Interviewer: The target is chloroplastic protein CutA from Arabidopsis thaliana: MEESSKTVPSIVVYVTVPNREAGKKLANSIVQEKLAACVNIVPGIESVYEWEGKVQSDSEELLIIKTRQSLLEPLTEHVNANHEYDVPEVIALPITGGSDKYLEWLKNSTRN

The starting antibody Fv, numbered sequentially along each chain, is: VH: QVQLVQSGAEVKKPGASVKVSCKASGYKFIKYGIHWVRQAPGQGLEWMGRIFIRLGTAKYAPRLQDRVTMTRDTSTSTVYMELSSLRSEDTAVYYCARRSSGLDFYWGQGTTVTVSS VL: DVVMTQSPLSLPVTLGQPASISCKSSQSLVTPSGTTNLNWFQQRPGQSPRRLIYEASNRDSGVPDRFSGSGSGTDFTLKISRVEAEDVGVYYCMQNLQGLLTFGQGTRLEIK

A model of the two together, with the target as the first chain:
Amino acid sequence: MEESSKTVPSIVVYVTVPNREAGKKLANSIVQEKLAACVNIVPGIESVYEWEGKVQSDSEELLIIKTRQSLLEPLTEHVNANHEYDVPEVIALPITGGSDKYLEWLKNSTRN
Amino acid sequence: QVQLVQSGAEVKKPGASVKVSCKASGYKFIKYGIHWVRQAPGQGLEWMGRIFIRLGTAKYAPRLQDRVTMTRDTSTSTVYMELSSLRSEDTAVYYCARRSSGLDFYWGQGTTVTVSS
Amino acid sequence: DVVMTQSPLSLPVTLGQPASISCKSSQSLVTPSGTTNLNWFQQRPGQSPRRLIYEASNRDSGVPDRFSGSGSGTDFTLKISRVEAEDVGVYYCMQNLQGLLTFGQGTRLEIK
């Protein structure tokens, strides 16, 4: 059971945002709701994709969200409700290991 | 800067249809959906639906789903809302709107549609 | 089909006095993950609606602290601790459960 462990299964979630203001608002609300322990805001990303036969490029920012695996669904709901894109990117990667004290802090900083 | 510029006022008879346009500028059109909201005289706001621009699909308020169609033209960055079988109670100001950061919206200037016999 | 019911529909208030607006939904606005999908908007005369409160109780950026939201489930309240002249307008509650939006009827706040 999770109560017998100082850490829990954890994930890194990537969310792209159109600019720093959007990124700050979303990151702050995610942390305030305890949906994540930490959100890094990475400026200066270039998103390249194809649309209608043409390669497109967007300047965006990346949120790197560290949280519990069990919070992926409510985090996704929060992002969908608070993101200005109609189909925001919310994709998760497992944290397969890390420093025990950091992962313990992650558990203690997030919703049960 | 984000702008949503709507087509001009319309006067229609009952049973006709109206098609209101909303031209978007100042942002990457395919990244954001467009909502339509109307406000009848002396009444509150009524959400009509939204269109997902990238997919071209829409979700409509159940009350209106048999009479409303939303489409887009990505080459002109324009969204259209068509309401058929008009009734006098469809007289309203019609707004297009795009999400801003968080849950707020950028609003078009509104299009007055008057349905009268 | 969520129905949102506001009261009062007309709210005359003396400058500097408190104001309170009630919003009731026909069903719970709390998702299984615990997110409350209730927002408050202000529409000043001749202007587009502006969001004040999200997730029932969180003030949006730039909203004065005299505005507060409370409630859970089906019953929600917007309070203005000291009404100022700039607060004149129509206030709407709005739910966005499952991607469908519903506004309350609106409450017209006026200075008497």

Designer: All structures and binding effects here are computed, not measured, and may be mistaken.

Interviewer: Suppose someone swaps in heavy K31V, light T35N and light Y54M. Heavy Lys31 forms salt bridges with target Asp58 and Glu60, light Thr35 grazes target Glu77, and light Tyr54 rests against target Ser29. Is that an upgrade?

Designer: No, the prediction is more of a wash, so the starting design remains the incumbent. Valine loses both salt bridges, while asparagine hydrogen-bonds to target Pro74, Glu77 and Arg111, and methionine adds target His78. Gains and losses may cancel.

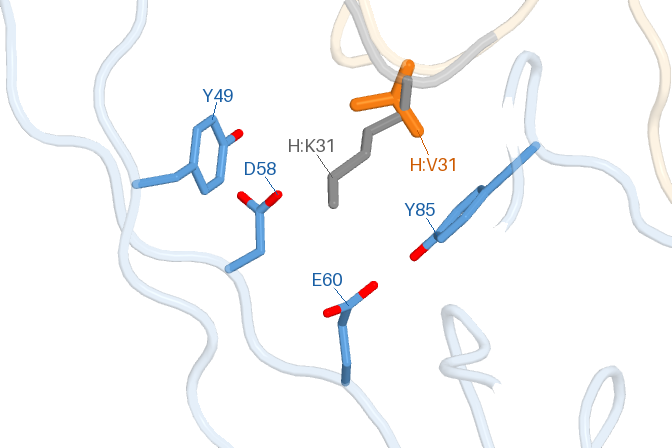
Heavy K31V near target Asp58, Glu60 and Tyr85, with the old side chain gray, the new one orange and target residues blue. Dashes in these pictures mark polar contacts in a single prediction; only those that persist from model to model count as bonds in the text.

Interviewer: Take heavy K31R, heavy F52S and light N37Y. Heavy Lys31 has those salt bridges, heavy Phe52 lies against target Asp86, and light Asn37 has no steady partner. Stronger or weaker?

Designer: Stronger, as modelled, and this becomes the incumbent. Arginine keeps both bridges, serine hydrogen-bonds to target Asp86, and tyrosine reaches target Ala81 and the Glu77 backbone. Heavy Arg50 also pairs with target Asp86, whose carboxylate plausibly prefers polar company, though no substitution is isolated.

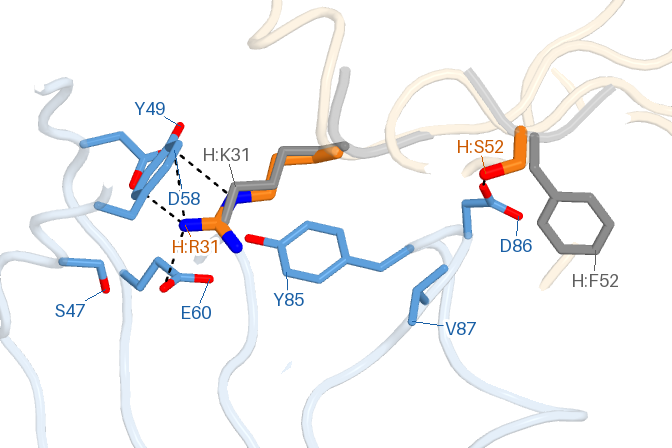
Heavy K31R and F52S near target Asp58, Glu60 and Asp86.

Interviewer: What is the expected outcome of heavy K28Y with light N96Y? The lysine touches target Asp58 and bonds to the Ser57 backbone; the asparagine brushes target Ala81.

Designer: Probably unchanged binding, so neither is kept. The tyrosines settle against target Asp58 and Ala81, but hydrogen bonds to target Ser57 and Glu77 are lost, perhaps offsetting the added packing.

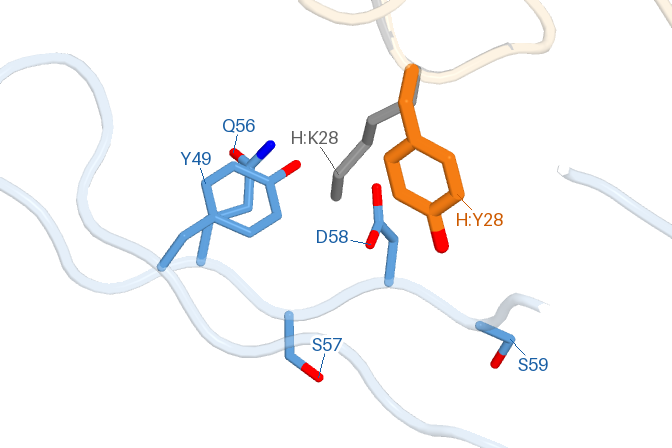
Heavy K28Y near target Ser57 and Asp58.

Interviewer: Do heavy R31V, G33H and S101T improve recognition? The arginine bridges target Asp58 and Glu60, the glycine skims target Asp86, and the serine's backbone bonds to target Glu84.

Designer: No, predicted recognition worsens greatly, and the incumbent stands. No reliable pose emerges, so contacts cannot explain it. Lost salt bridges and crowding by histidine are only guesses.

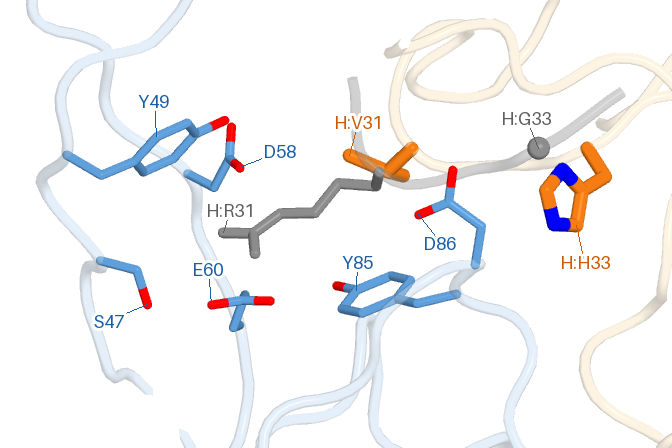
Heavy R31V and G33H with target Asp58, Glu60 and Asp86.

Interviewer: How do heavy Y32F, S100K and L103N affect the bound state? The tyrosine contacts target Glu84 and Tyr85, the serine grazes target Glu84, and the leucine covers target Ala81 and Asn82.

Designer: The computed bound state is essentially unaltered, and nothing carries forward. Phenylalanine adds target Pro18, lysine gains nothing, and asparagine loosens the leucine's contacts. It looks like an even trade.

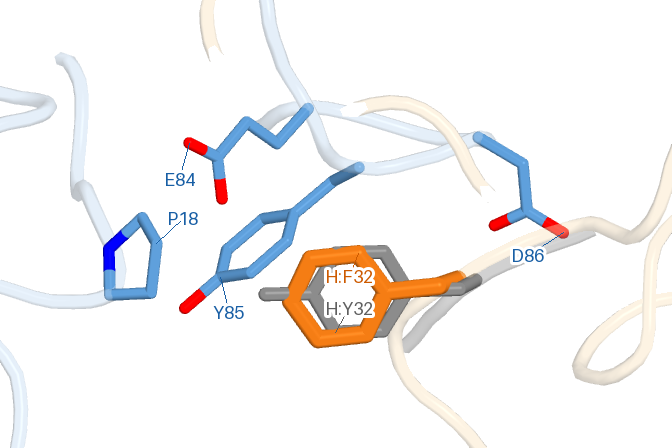
Heavy Y32F near target Pro18, Glu84 and Tyr85.

Interviewer: Suppose we swap in heavy S52Y, light S33Y and light E55S. Heavy Ser52 hydrogen-bonds to target Asp86, light Ser33 to target Glu77, and light Glu55 to target His78 and Asn82. An upgrade?

Designer: No, a predicted wash, leaving the incumbent in place. Those bonds go, but light Tyr33 bonds to target Glu73 and Arg111, and a negative charge beside target Glu33 disappears, which may compensate.

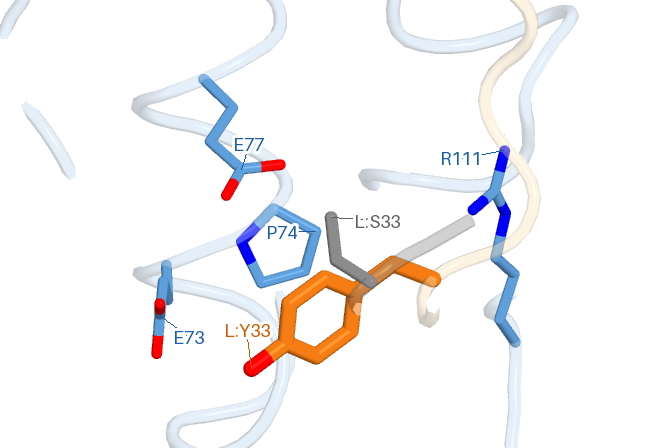
Light S33Y near target Glu73, Pro74 and Arg111.

Interviewer: Consider heavy K28D, R99K and S100K. The original lysine meets target Ser57 and Asp58, while the arginine leans on target Glu84 and the serine just reaches it. A stronger or weaker binder?

Designer: Probably weaker in the prediction, so it is set aside. Heavy Lys99 bonds to the target backbone and heavy Lys100 adds little. Heavy Asp28 bonds to target Tyr49 but sits beside target Asp58, making charge repulsion a plausible cost.

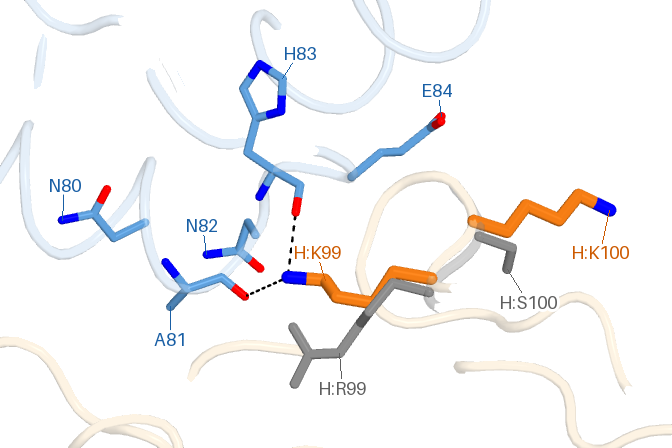
Heavy R99K and S100K near target Ala81, His83 and Glu84.

Interviewer: What should we expect from heavy R31S, heavy S52A and light E55H? The arginine pairs with target Asp58 and Glu60, the serine bonds to target Asp86, and the glutamate to target His78 and Asn82.

Designer: Expect greatly diminished binding; the incumbent stays. All those interactions vanish, although heavy Ser31 retains a backbone bond to target Asp86 and histidine touches target Glu77. Removing so much polar pairing together probably explains the drop.

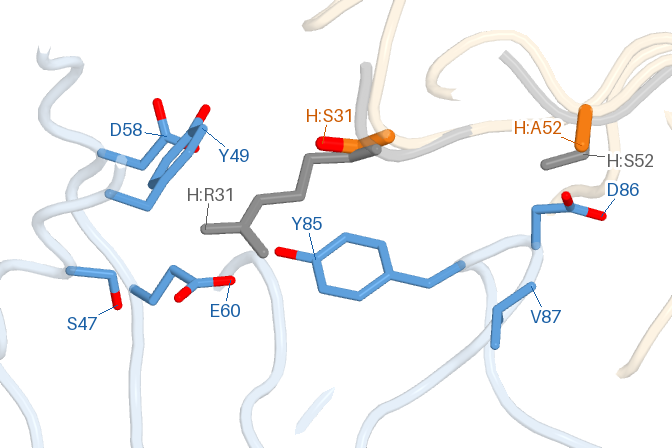
Heavy R31S and S52A near target Asp58, Glu60 and Asp86.

Interviewer: Do heavy I30D, R99K and S101T confer improved recognition? The isoleucine lies against target Tyr49 and Trp51; the arginine and serine both engage target Glu84.

Designer: Yes, modelled recognition improves slightly, and all three carry forward. Aspartate hydrogen-bonds to target Tyr49 while staying against Trp51, and lysine still meets target Glu84. Threonine bonds to that glutamate and nestles against target Glu21, Ala22 and Lys25, so its extra methyl may help fill space along that helix.

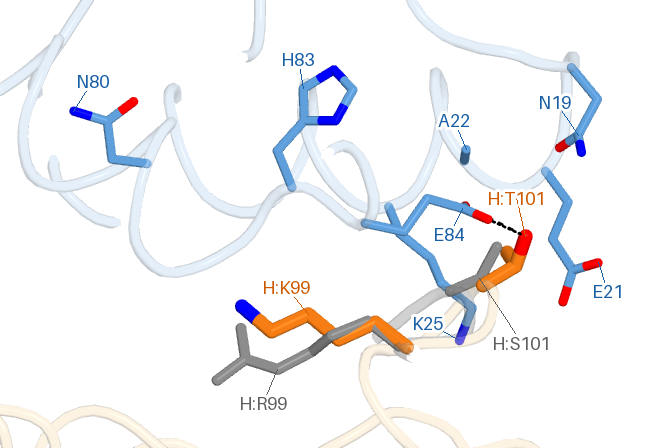
Heavy S101T and R99K near target Ala22, Lys25 and Glu84.

Interviewer: How would you characterise the bound state with heavy K28S, T101S and L103F? The lysine now bridges target Asp58, the threonine has those helix contacts, and the leucine touches target Asn82.

Designer: Its predicted stability is about the same, so the incumbent holds. Heavy Ser28 gives up the bridge, heavy Ser101 loses target Lys25 but adds a bond to Glu84, and phenylalanine simply takes over the leucine's contact. That bridge seems dispensable.

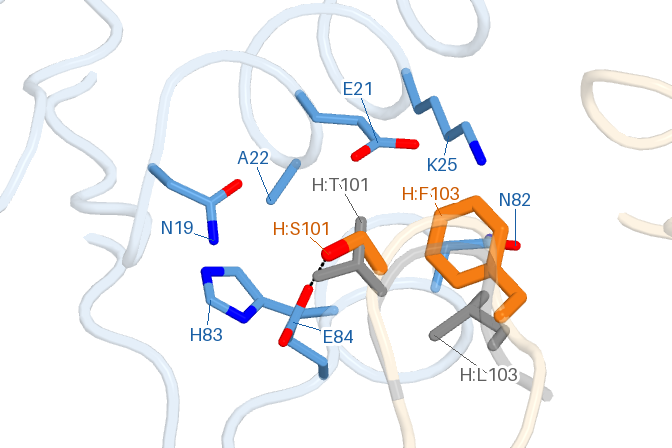
Heavy T101S and L103F near target Ala22, Asn82 and Glu84.

Interviewer: Suppose heavy K28L and R50Y go in, replacing residues salt-bridged to target Asp58 and Asp86, respectively. Is that an upgrade?

Designer: No, it computes as a wash, and neither is kept. Leucine rests against target Asp58 and tyrosine hydrogen-bonds to target Asp86, suggesting that uncharged contacts can serve at these positions.

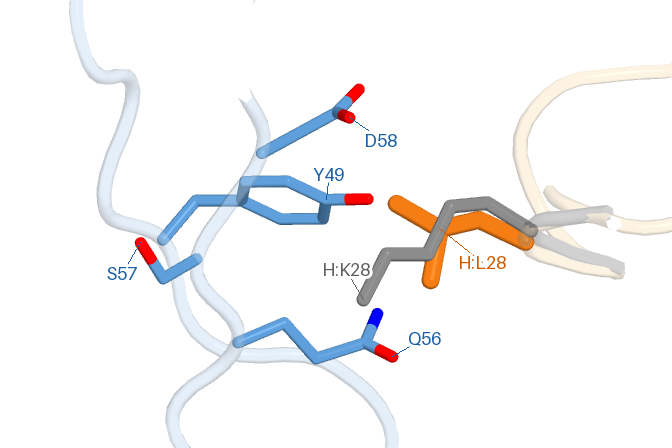
Heavy K28L near target Tyr49 and Asp58.

Interviewer: With heavy R31I, L55S and S100K, is the binder stronger or weaker? The arginine bridges target Asp58 and Glu60, the leucine contacts target Val87, and the serine skims target Glu84.

Designer: Weaker, by prediction, so this variant is dropped. Isoleucine keeps target Tyr85 and the Asp86 backbone bond but cannot form salt bridges. Serine lets go of target Val87, and lysine hardly engages. The lost charge pairing and packing apparently go uncompensated.

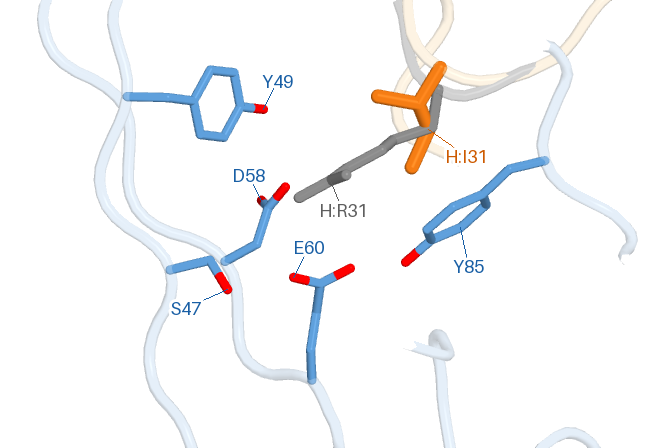
Heavy R31I near target Asp58, Glu60 and Tyr85.

Interviewer: What is the expected outcome of heavy D30T, heavy G102F and light N96Y? The aspartate engages target Tyr49 and Trp51, while the glycine only brushes target Lys25, and the asparagine target Ala81.

Designer: Probably improved binding, according to the prediction, giving a new incumbent. Phenylalanine spreads across target Lys25, Leu26, Ser29 and Asn82, with a backbone bond to that asparagine. Tyrosine also bonds to target Asn82, while threonine keeps only target Trp51. Burying a ring between the helices is a plausible gain, but credit cannot be separated.

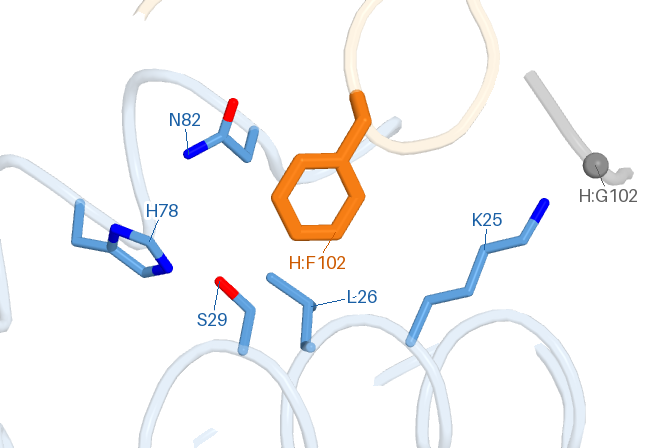
Heavy G102F near target Lys25, Leu26, Ser29 and Asn82, with the old binder laid onto the new pose.

Interviewer: Do heavy S100G and T101V improve recognition? The serine scarcely reaches target Glu84; the threonine hydrogen-bonds to it and touches target Lys25.

Designer: Yes, predicted recognition improves, and both join the incumbent. Valine gives up the hydrogen bond and meets target Ala22 and Leu26, nonpolar neighbours that may suit a methyl better than a hydroxyl. Glycine adds no contact, though it might let the loop adjust.

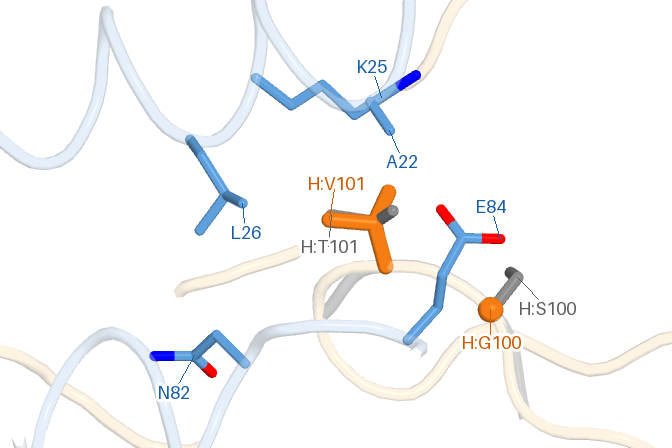
Heavy T101V and S100G near target Ala22, Leu26 and Glu84.

Interviewer: What is the impact of heavy K99R and light P32R on the bound state? The lysine contacts target Glu84 and the His83 backbone; the proline grazes target Arg111.

Designer: The modelled bound state is slightly stabilised, and both are kept. Heavy Arg99 bonds to the backbone of target Asn80, Ala81 and His83, and light Arg32 uses its own backbone to bond to target Arg111. Arginine's broad hydrogen-bonding group may help, as may removing proline's constraint.

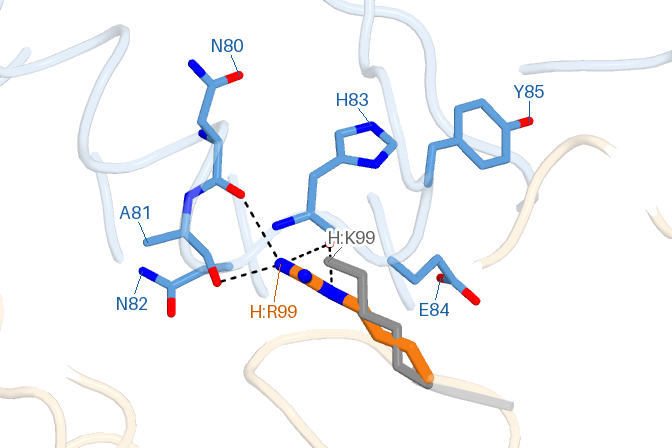
Heavy K99R near target Asn80, Ala81 and His83.

Interviewer: Which design is best overall?

Designer: That variant, predicted to bind far better than the start: VH: QVQLVQSGAEVKKPGASVKVSCKASGYKFTRYGIHWVRQAPGQGLEWMGRISIRLGTAKYAPRLQDRVTMTRDTSTSTVYMELSSLRSEDTAVYYCARRGVFLDFYWGQGTTVTVSS VL: DVVMTQSPLSLPVTLGQPASISCKSSQSLVTRSGTTYLNWFQQRPGQSPRRLIYEASNRDSGVPDRFSGSGSGTDFTLKISRVEAEDVGVYYCMQYLQGLLTFGQGTRLEIK

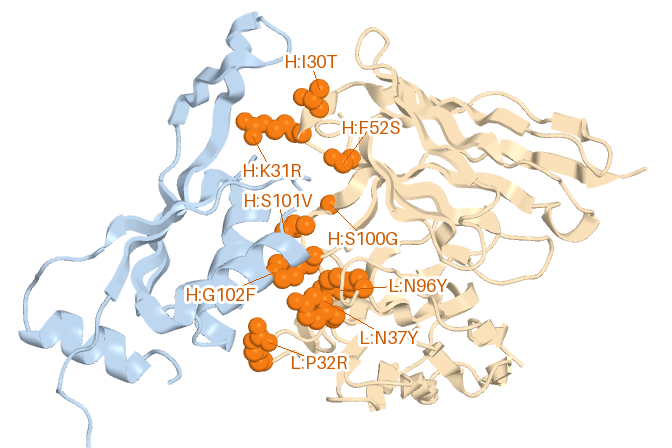
The final complex, with the target pale blue, the binder pale orange and side chains that differ from the start as orange spheres.

Interviewer: What does this target want from a binder?

Designer: The predictions favor positive or polar partners for its acidic residues: heavy Arg31 for target Asp58 and Glu60, heavy Ser52 for target Asp86, and heavy Arg98 for target Glu84. Against the target's helices, they favor nonpolar heavy Val101 and Phe102, supported by hydrogen bonds from heavy Arg99, light Tyr37 and light Tyr96.

Heavy position 28 tolerates several uncharged side chains, but an acid there is probably best avoided. Above all, the predictions discourage stripping the charge from heavy position 31: such variants fare worse, except for one that breaks even alongside new light-chain contacts. Since the substitutions come in groups, each single-position preference remains an inference.